# Designing a nanobody against a snake toxin-like protein

The target is a snake toxin/toxin-like domain-containing protein from Cyprinodontiformes.

Target sequence: MRTVILAVLVFLLISQNEALRCYCGGKRRCSSSIETCVGSDSVCISASFYGVPNPFYFKGCYRERDCRTVNYPGISSASCCHSDLCNR

Starting nanobody, numbered sequentially along the chain: QVQLQESGGGLVQAGGSLRLSCAASGSISSFVMVGWYRQAPGKEREFVAAIFGSGAPAYRDSVKGRFTISRDNAKNTVYLQMNSLKPEDTAVYYCAALAFGGSRADHYWGQGTQVTVSS

Predicted complex (target, then binder):
């Protein structure tokens, strides 16, 4: 009983440490310069839309499957990464 | 949550025209970007055209001069006028929107509409 409770508590603590954090900035509305991601499919993004009349950038939590849709030659460049605070 | 519905796809001869529509369940002027992507069989989804919150358009080079993106804010609808269509334009066309949500930025996708250009 006690050993199982301790193992569950340690497992929960380990699981808590795996929440991804990303820098948040640019055109994205940020409440803090760092945001904690929701969802196991999250990555950190840094994207620049340089090939538009009013260039902009954004950084933050993003859905991994959408990373490729943000990187278009002549219009935008984006990188996604999977480690804590990786999108400097 | 944003919902997007495409319409206007179909079969057309090379050199012909089609007009795609994307109706949104929210104000399209509040999005960072609304636009069109396409995917041909066995290929990756590729950017076609977008209109930004400012009203400015952007186009993939291969469609520039043939395709025109526009929006009607009152109808929450984005249009893609496709002229001088070629067989290589054959694909499923997806409407997409980039918006900044609470916990992350998200792309929202429509279900797609088939465009087939015969020679």
């Amino acid at each position: 009983m006690r050993t199982v409770i301790l193992a569950v508590l340690v497992f929960l603590l380990i699981s808590q440490n795996e929440a991804l954090r990303c820098y948040c900035g640019g055109k994205r509305r940020c409440s803090s310069s760092i945001e904690t991601c929701v969802g196991s499919d999250s990555v950190c993004i840094s994207a620049s839309f340089y090939g538009v009349p009013n260039p902009f950038y954004f950084k933050g939590c993003y859905r991994e499957r959408d990373c490729r849709t943000v990187n278009y030659p002549g219009i935008s460049s984006a990188s996604c990464c999977h480690s804590d605070l990786c999108n400097r | 949550q944003v919902q997007l519905q495409e319409s206007g796809g179909g079969l057309v001869q090379a050199g012909g025209s089609l007009r795609l529509s994307c109706a949104a369940s929210g104000s399209i002027s509040s999005f960072v970007m609304v636009g069109w992507y396409r995917q041909a069989p066995g290929k990756e989804r590729e950017f076609v055209a977008a209109i930004f919150g400012s009203g400015a358009p952007a186009y993939r080079d291969s469609v520039k001069g043939r395709f025109t993106i526009s929006r009607d804010n009152a109808k929450n609808t984005v249009y893609l006028q496709m002229n001088s269509l070629k067989p290589e334009d054959t694909a499923v066309y997806y409407c997409a929107a980039l918006a900044f949500g609470g916990s992350r930025a998200d792309h929202y996708w429509g279900q797609g509409t088939q465009v087939t250009v015969s020679s």

All structures and binding effects described here are computed, not measured.

## CDR3 along the target's arginines

The first variant puts glutamate in place of Asp106, a CDR3 residue that forms a salt bridge with target Arg63. The mutation is predicted to be harmless but no help, so the starting design remains the reference. Glutamate keeps the bridge, while binder Arg104 loses contact with target Asp41, Ser42 and Tyr62, and binder Ala105 gains target Phe58.

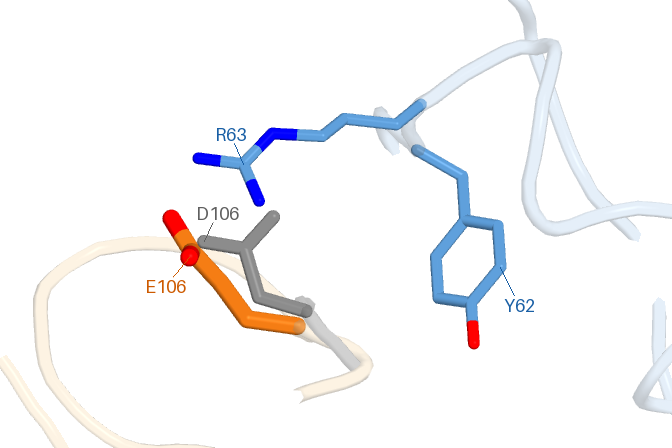
Glutamate (orange) in place of Asp106 (gray), with target Tyr62 and Arg63 (blue). Only one of the repeated predictions is pictured each time, with dashes for its possible hydrogen bonds; the text goes by what most predictions agree on, which may be fewer bonds.

Next comes leucine in place of Phe100, whose ring lies against target Lys27, Arg28 and Phe58. The modelled interaction gets much stronger, and this variant becomes the reference. Leucine keeps those partners, and its backbone now hydrogen-bonds to target Arg28 and the main chain of Arg29. The smaller side chain probably lets the two loops settle together.

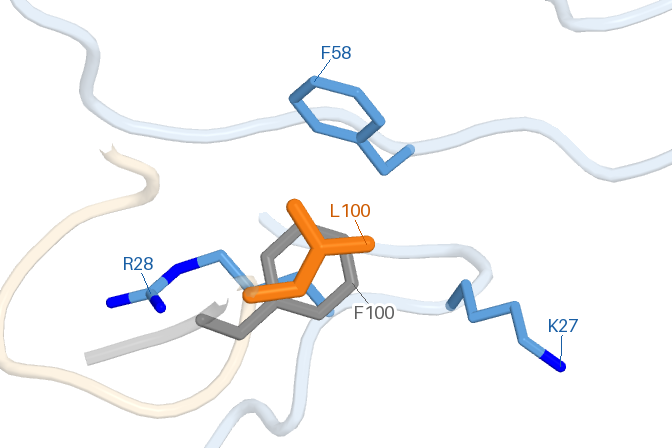
Leucine in place of Phe100, with target Lys27, Arg28 and Phe58.

Binder Ala105 rests on target Phe58 and Tyr62 and pairs backbones with Cys61. Phenylalanine in its place is predicted to impair binding severely. Of those partners only Phe58 remains, and neighbouring CDR3 residues lose bonds to target Arg28 and Asp41. The ring seems too bulky for a place where the main chains meet.

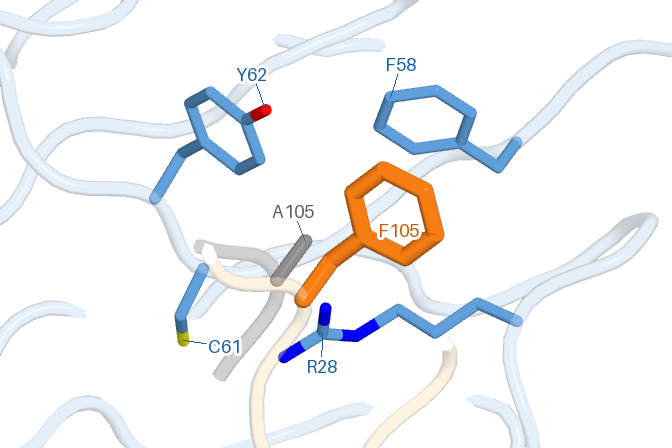
Phenylalanine in place of Ala105, with target Arg28, Phe58, Cys61 and Tyr62.

Tyrosine in place of Ser103, whose backbone hydrogen-bonds to target Arg28, is predicted to be harmful. The bond survives and the ring adds packing against target Val38, so the contacts do not explain the setback.

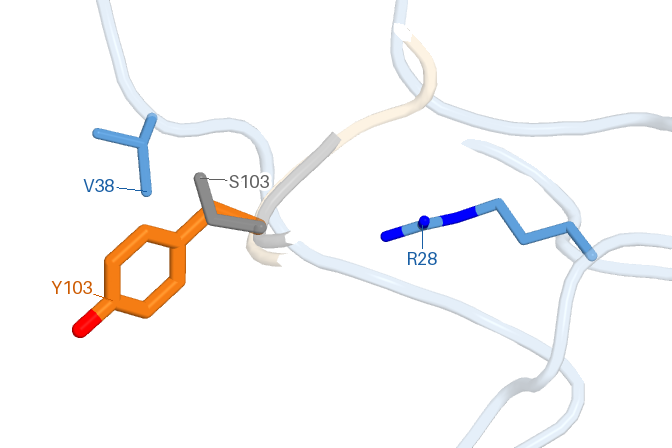
Tyrosine in place of Ser103, with target Arg28 and Val38.

Glutamate in place of Asp106 now returns on the Leu100 background, where the aspartate bridges to target Arg63 but also sits near the negative charge of target Asp66. The mutation is predicted to improve binding and joins the reference. The bridge persists, the close approach of like charges disappears, and binder Ser54 gains a hydrogen bond to target Asn54. Relief of repulsion is a plausible reason, since the starting design, where the same mutation changes little, shows no such approach.

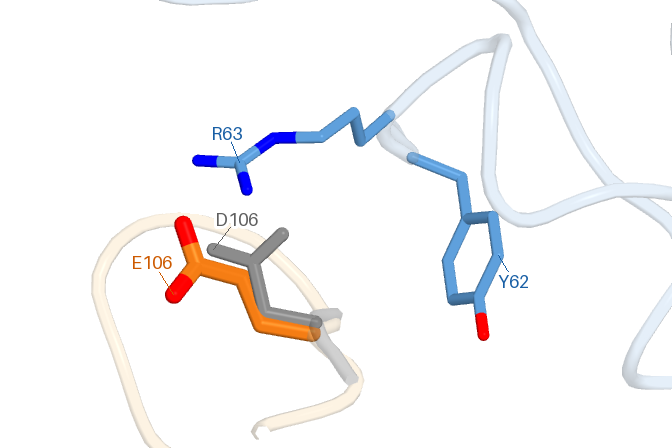
Glutamate in place of Asp106, with target Tyr62 and Arg63.

## The target's aromatic face and adjoining helix

In CDR2, glycine goes in place of Phe52, which covers target Phe49, Val52 and Phe56. Predicted binding is essentially unchanged, and the reference keeps phenylalanine. Glycine has no lasting contact, but binder Met33 now meets target Phe56, and binder Arg60 and His107 form hydrogen bonds to target Tyr72 and Asp66, respectively. These adjustments may offset the missing ring.

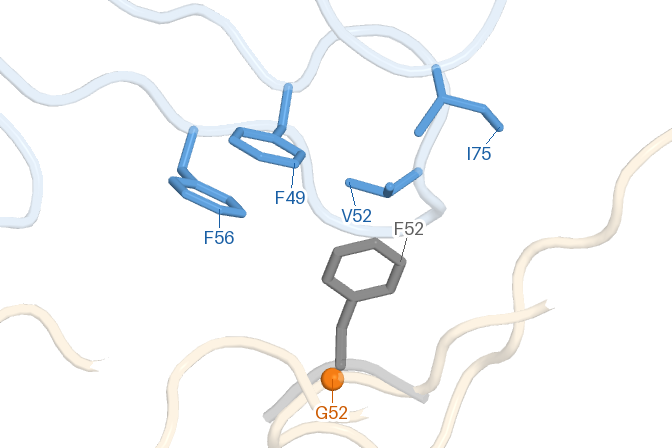
Glycine in place of Phe52, with target Phe49, Val52, Phe56 and Ile75.

Leu98, near the start of CDR3, leans on target Phe49. With phenylalanine in its place, the modelled interaction gets much weaker. The ring reaches target Phe58 and Tyr62 as well as Phe49, yet CDR1 and CDR2 lose contacts with target Lys27, Phe56 and Asn54. Extra local packing may come at the price of shifting the other loops.

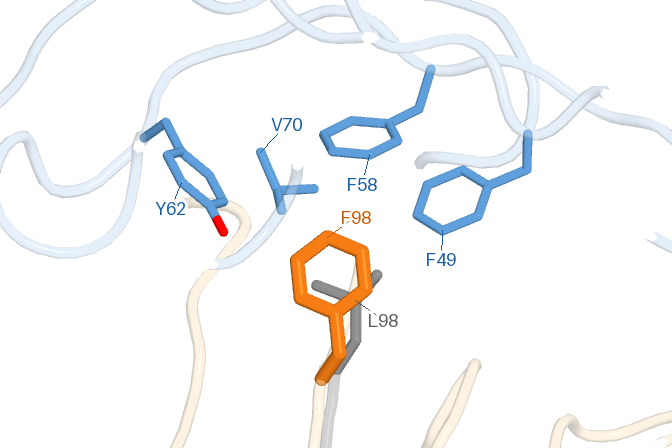
Phenylalanine in place of Leu98, with target Phe49, Phe58, Tyr62 and Val70.

At the other end of CDR3, glycine goes in place of His107, which hydrogen-bonds to target Tyr62 and lies against Asp66 in the target's helix. This is predicted to be very harmful. Glycine only grazes those residues, and the binder's framework Tyr37 loses its hold on target Thr69. Losing the bond to Tyr62, perhaps together with a looser backbone, is the likely cost.

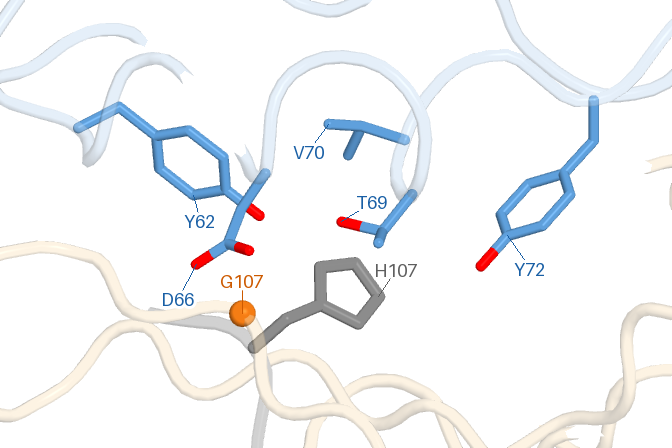
Glycine in place of His107, with target Tyr62, Asp66, Thr69 and Tyr72.

## The CDR2 rim and the CDR3 contact surface

Methionine in place of Tyr59, a CDR2 residue that just brushes target Ile75, is predicted to be harmless, without a gain to carry forward. Methionine makes equally little contact, as one would expect at the rim of an interface.

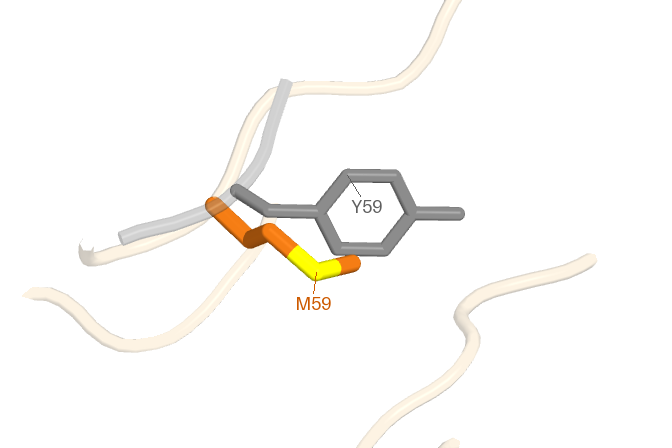
Methionine in place of Tyr59, with no target residue near enough to draw.

Binder Arg104 forms a salt bridge with target Asp41, hydrogen-bonds to Ser42 and lies along Cys61, Tyr62 and the similarly charged Arg63. Proline in its place is predicted to impair binding greatly. It retains only packing against Cys61 and Arg63, while binder Leu100 and Ser103 lose backbone bonds to target Arg29 and Arg28, respectively. Proline cannot supply arginine's polar contacts, and its constrained backbone probably distorts the loop too.

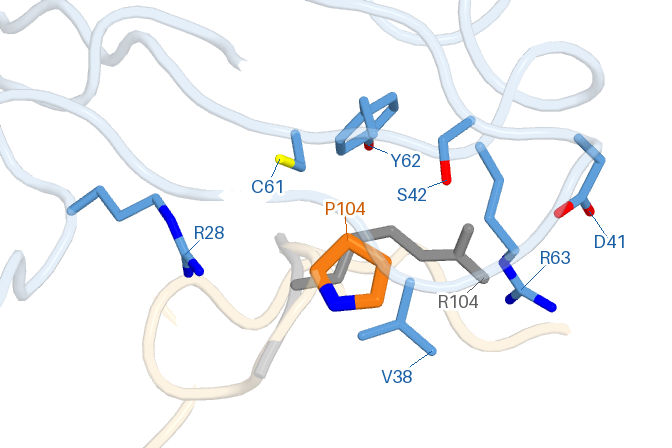
Proline in place of Arg104, with target Asp41, Ser42, Cys61 and Arg63 among the residues shown.

Another variant has tryptophan in place of Leu98, the binder's leucine against target Phe49. The modelled interaction gets far weaker. The indole contacts target Phe49 and Phe58 and hydrogen-bonds to Tyr62, but binder Val32, Ser54 and His107 lose contacts with target Lys27, Asn54 and Asp66, respectively. Like phenylalanine, it appears to change how the nanobody sits.

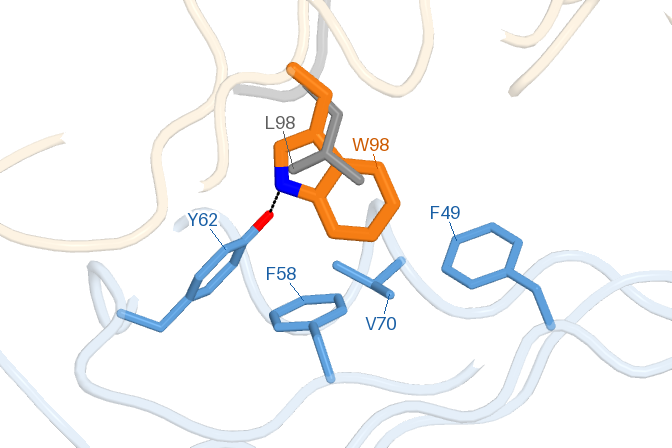
Tryptophan in place of Leu98, with target Phe49, Phe58, Tyr62 and Val70.

Asparagine in place of Leu98 offers target Phe49 a polar neighbour of roughly leucine's length. It is predicted to be highly harmful. A hydrogen bond to target Tyr62 replaces the Phe49 contact, and binder Val32 again parts from target Lys27. Excess bulk therefore cannot be the whole story, and the site seems to need both leucine's shape and its hydrophobicity.

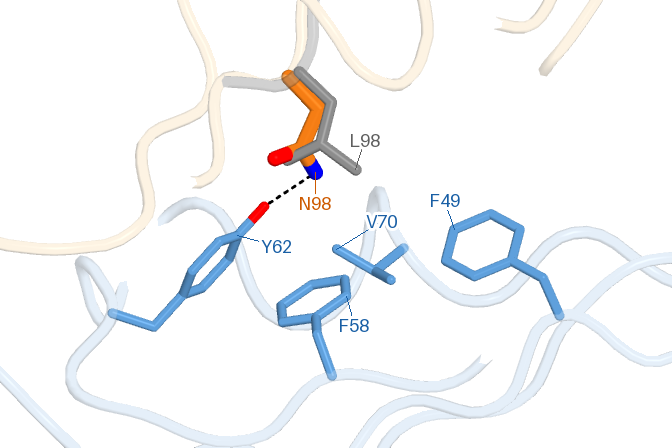
Asparagine in place of Leu98, with target Phe49, Phe58, Tyr62 and Val70.

Aspartate in place of Tyr59 brings a charge to the binder's glancing contact with target Ile75. Predicted binding stays about level, and the reference stands. Aspartate also hardly reaches Ile75, which may explain the tolerance, although binder Val32 loses target Lys27 and binder Ala105 loses its backbone bond to target Cys61.

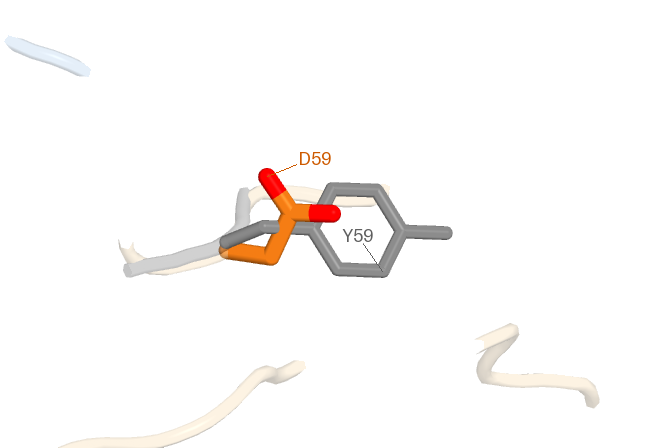
Aspartate in place of Tyr59, with no target residue near enough to draw.

## CDR3 around target Arg28 and Tyr62

Binder Ser103 holds target Arg28 through its backbone. With asparagine in its place, the modelled interaction is about as strong as before, and serine stays. The bond is preserved, as it is with tyrosine, so the difference between those variants may reflect a preference for small polar side chains.

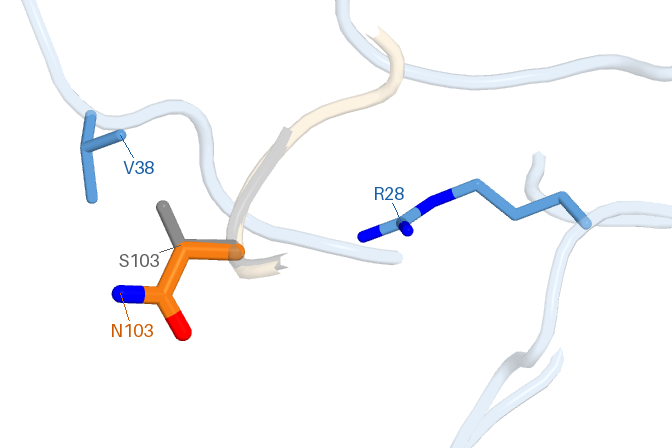
Asparagine in place of Ser103, with target Arg28 and Val38.

Glutamate in place of Arg104 reverses the charge of the residue that engages target Asp41, Ser42 and the strand from Cys61 to Arg63. The mutation is predicted to impair binding sharply. Glutamate merely skims target Arg28 and Arg63, forming a salt bridge with neither. Together with the proline result, this suggests that arginine's reach and polar bonds outweigh any repulsion from Arg63.

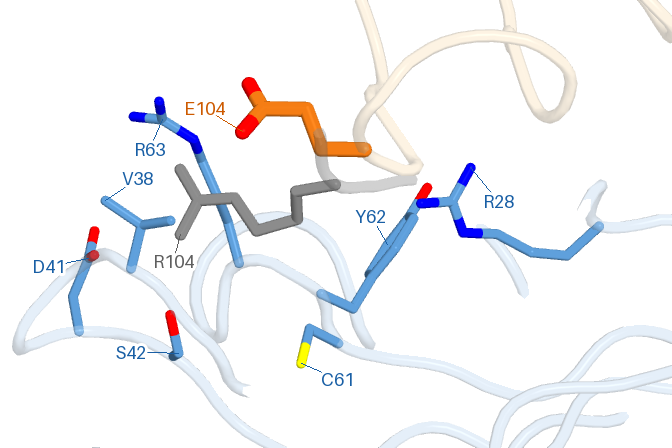
Glutamate in place of Arg104, with target Arg28, Asp41, Ser42 and Arg63 among the residues shown.

Threonine goes in place of His107, the binder residue bonded to target Tyr62 and resting against Asp66. This is predicted to be helpful, and the variant becomes the reference. Threonine keeps the hydrogen bond and gives up the Asp66 packing. Set beside glycine, it suggests that the bond is what matters and that a compact side chain supplies it more comfortably, though no new contact accounts for the gain.

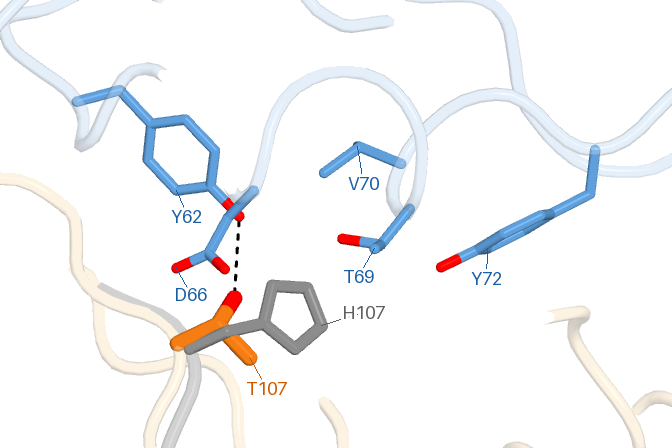
Threonine in place of His107, with target Tyr62, Asp66, Thr69 and Tyr72.

## The whole interface

The best design carries leucine in place of Phe100, glutamate in place of Asp106 and threonine in place of His107. Its interface is modelled with confidence, and its predicted interaction is much stronger than the starting nanobody's.

Final sequence: QVQLQESGGGLVQAGGSLRLSCAASGSISSFVMVGWYRQAPGKEREFVAAIFGSGAPAYRDSVKGRFTISRDNAKNTVYLQMNSLKPEDTAVYYCAALALGGSRAETYWGQGTQVTVSS

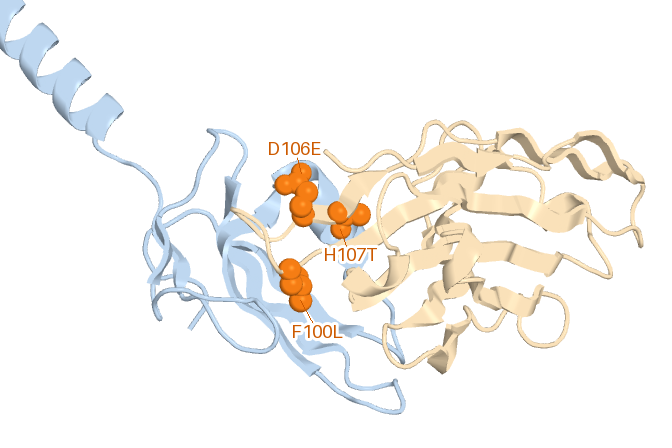
The final complex, with the target pale blue, the binder pale orange and the mutated side chains as orange spheres.

The predictions favor a CDR3 whose backbone lies close against target Arg28, Arg29 and Cys61, with leucine at binder position 100 and a small alanine at 105. They also favor leucine at 98 against target Phe49 and Phe58, arginine at 104 for target Asp41 and Ser42, glutamate at 106 for target Arg63, and a compact hydrogen-bonding residue at 107 for target Tyr62. The binder's framework residues Tyr37, Glu44, Phe47 and Trp109 engage the target's helix and the loop after it, though no variant tests them.

Binder positions 52 and 59 tolerate the substitutions tried, and 103 accepts asparagine. What the predictions disfavor is an aromatic ring at 98, 100, 103 or 105, polar asparagine at 98, proline or a negative charge at 104, and glycine at 107. On this surface, a side chain that lets its neighbours keep their contacts is generally expected to serve better than a larger one that touches more of the target itself.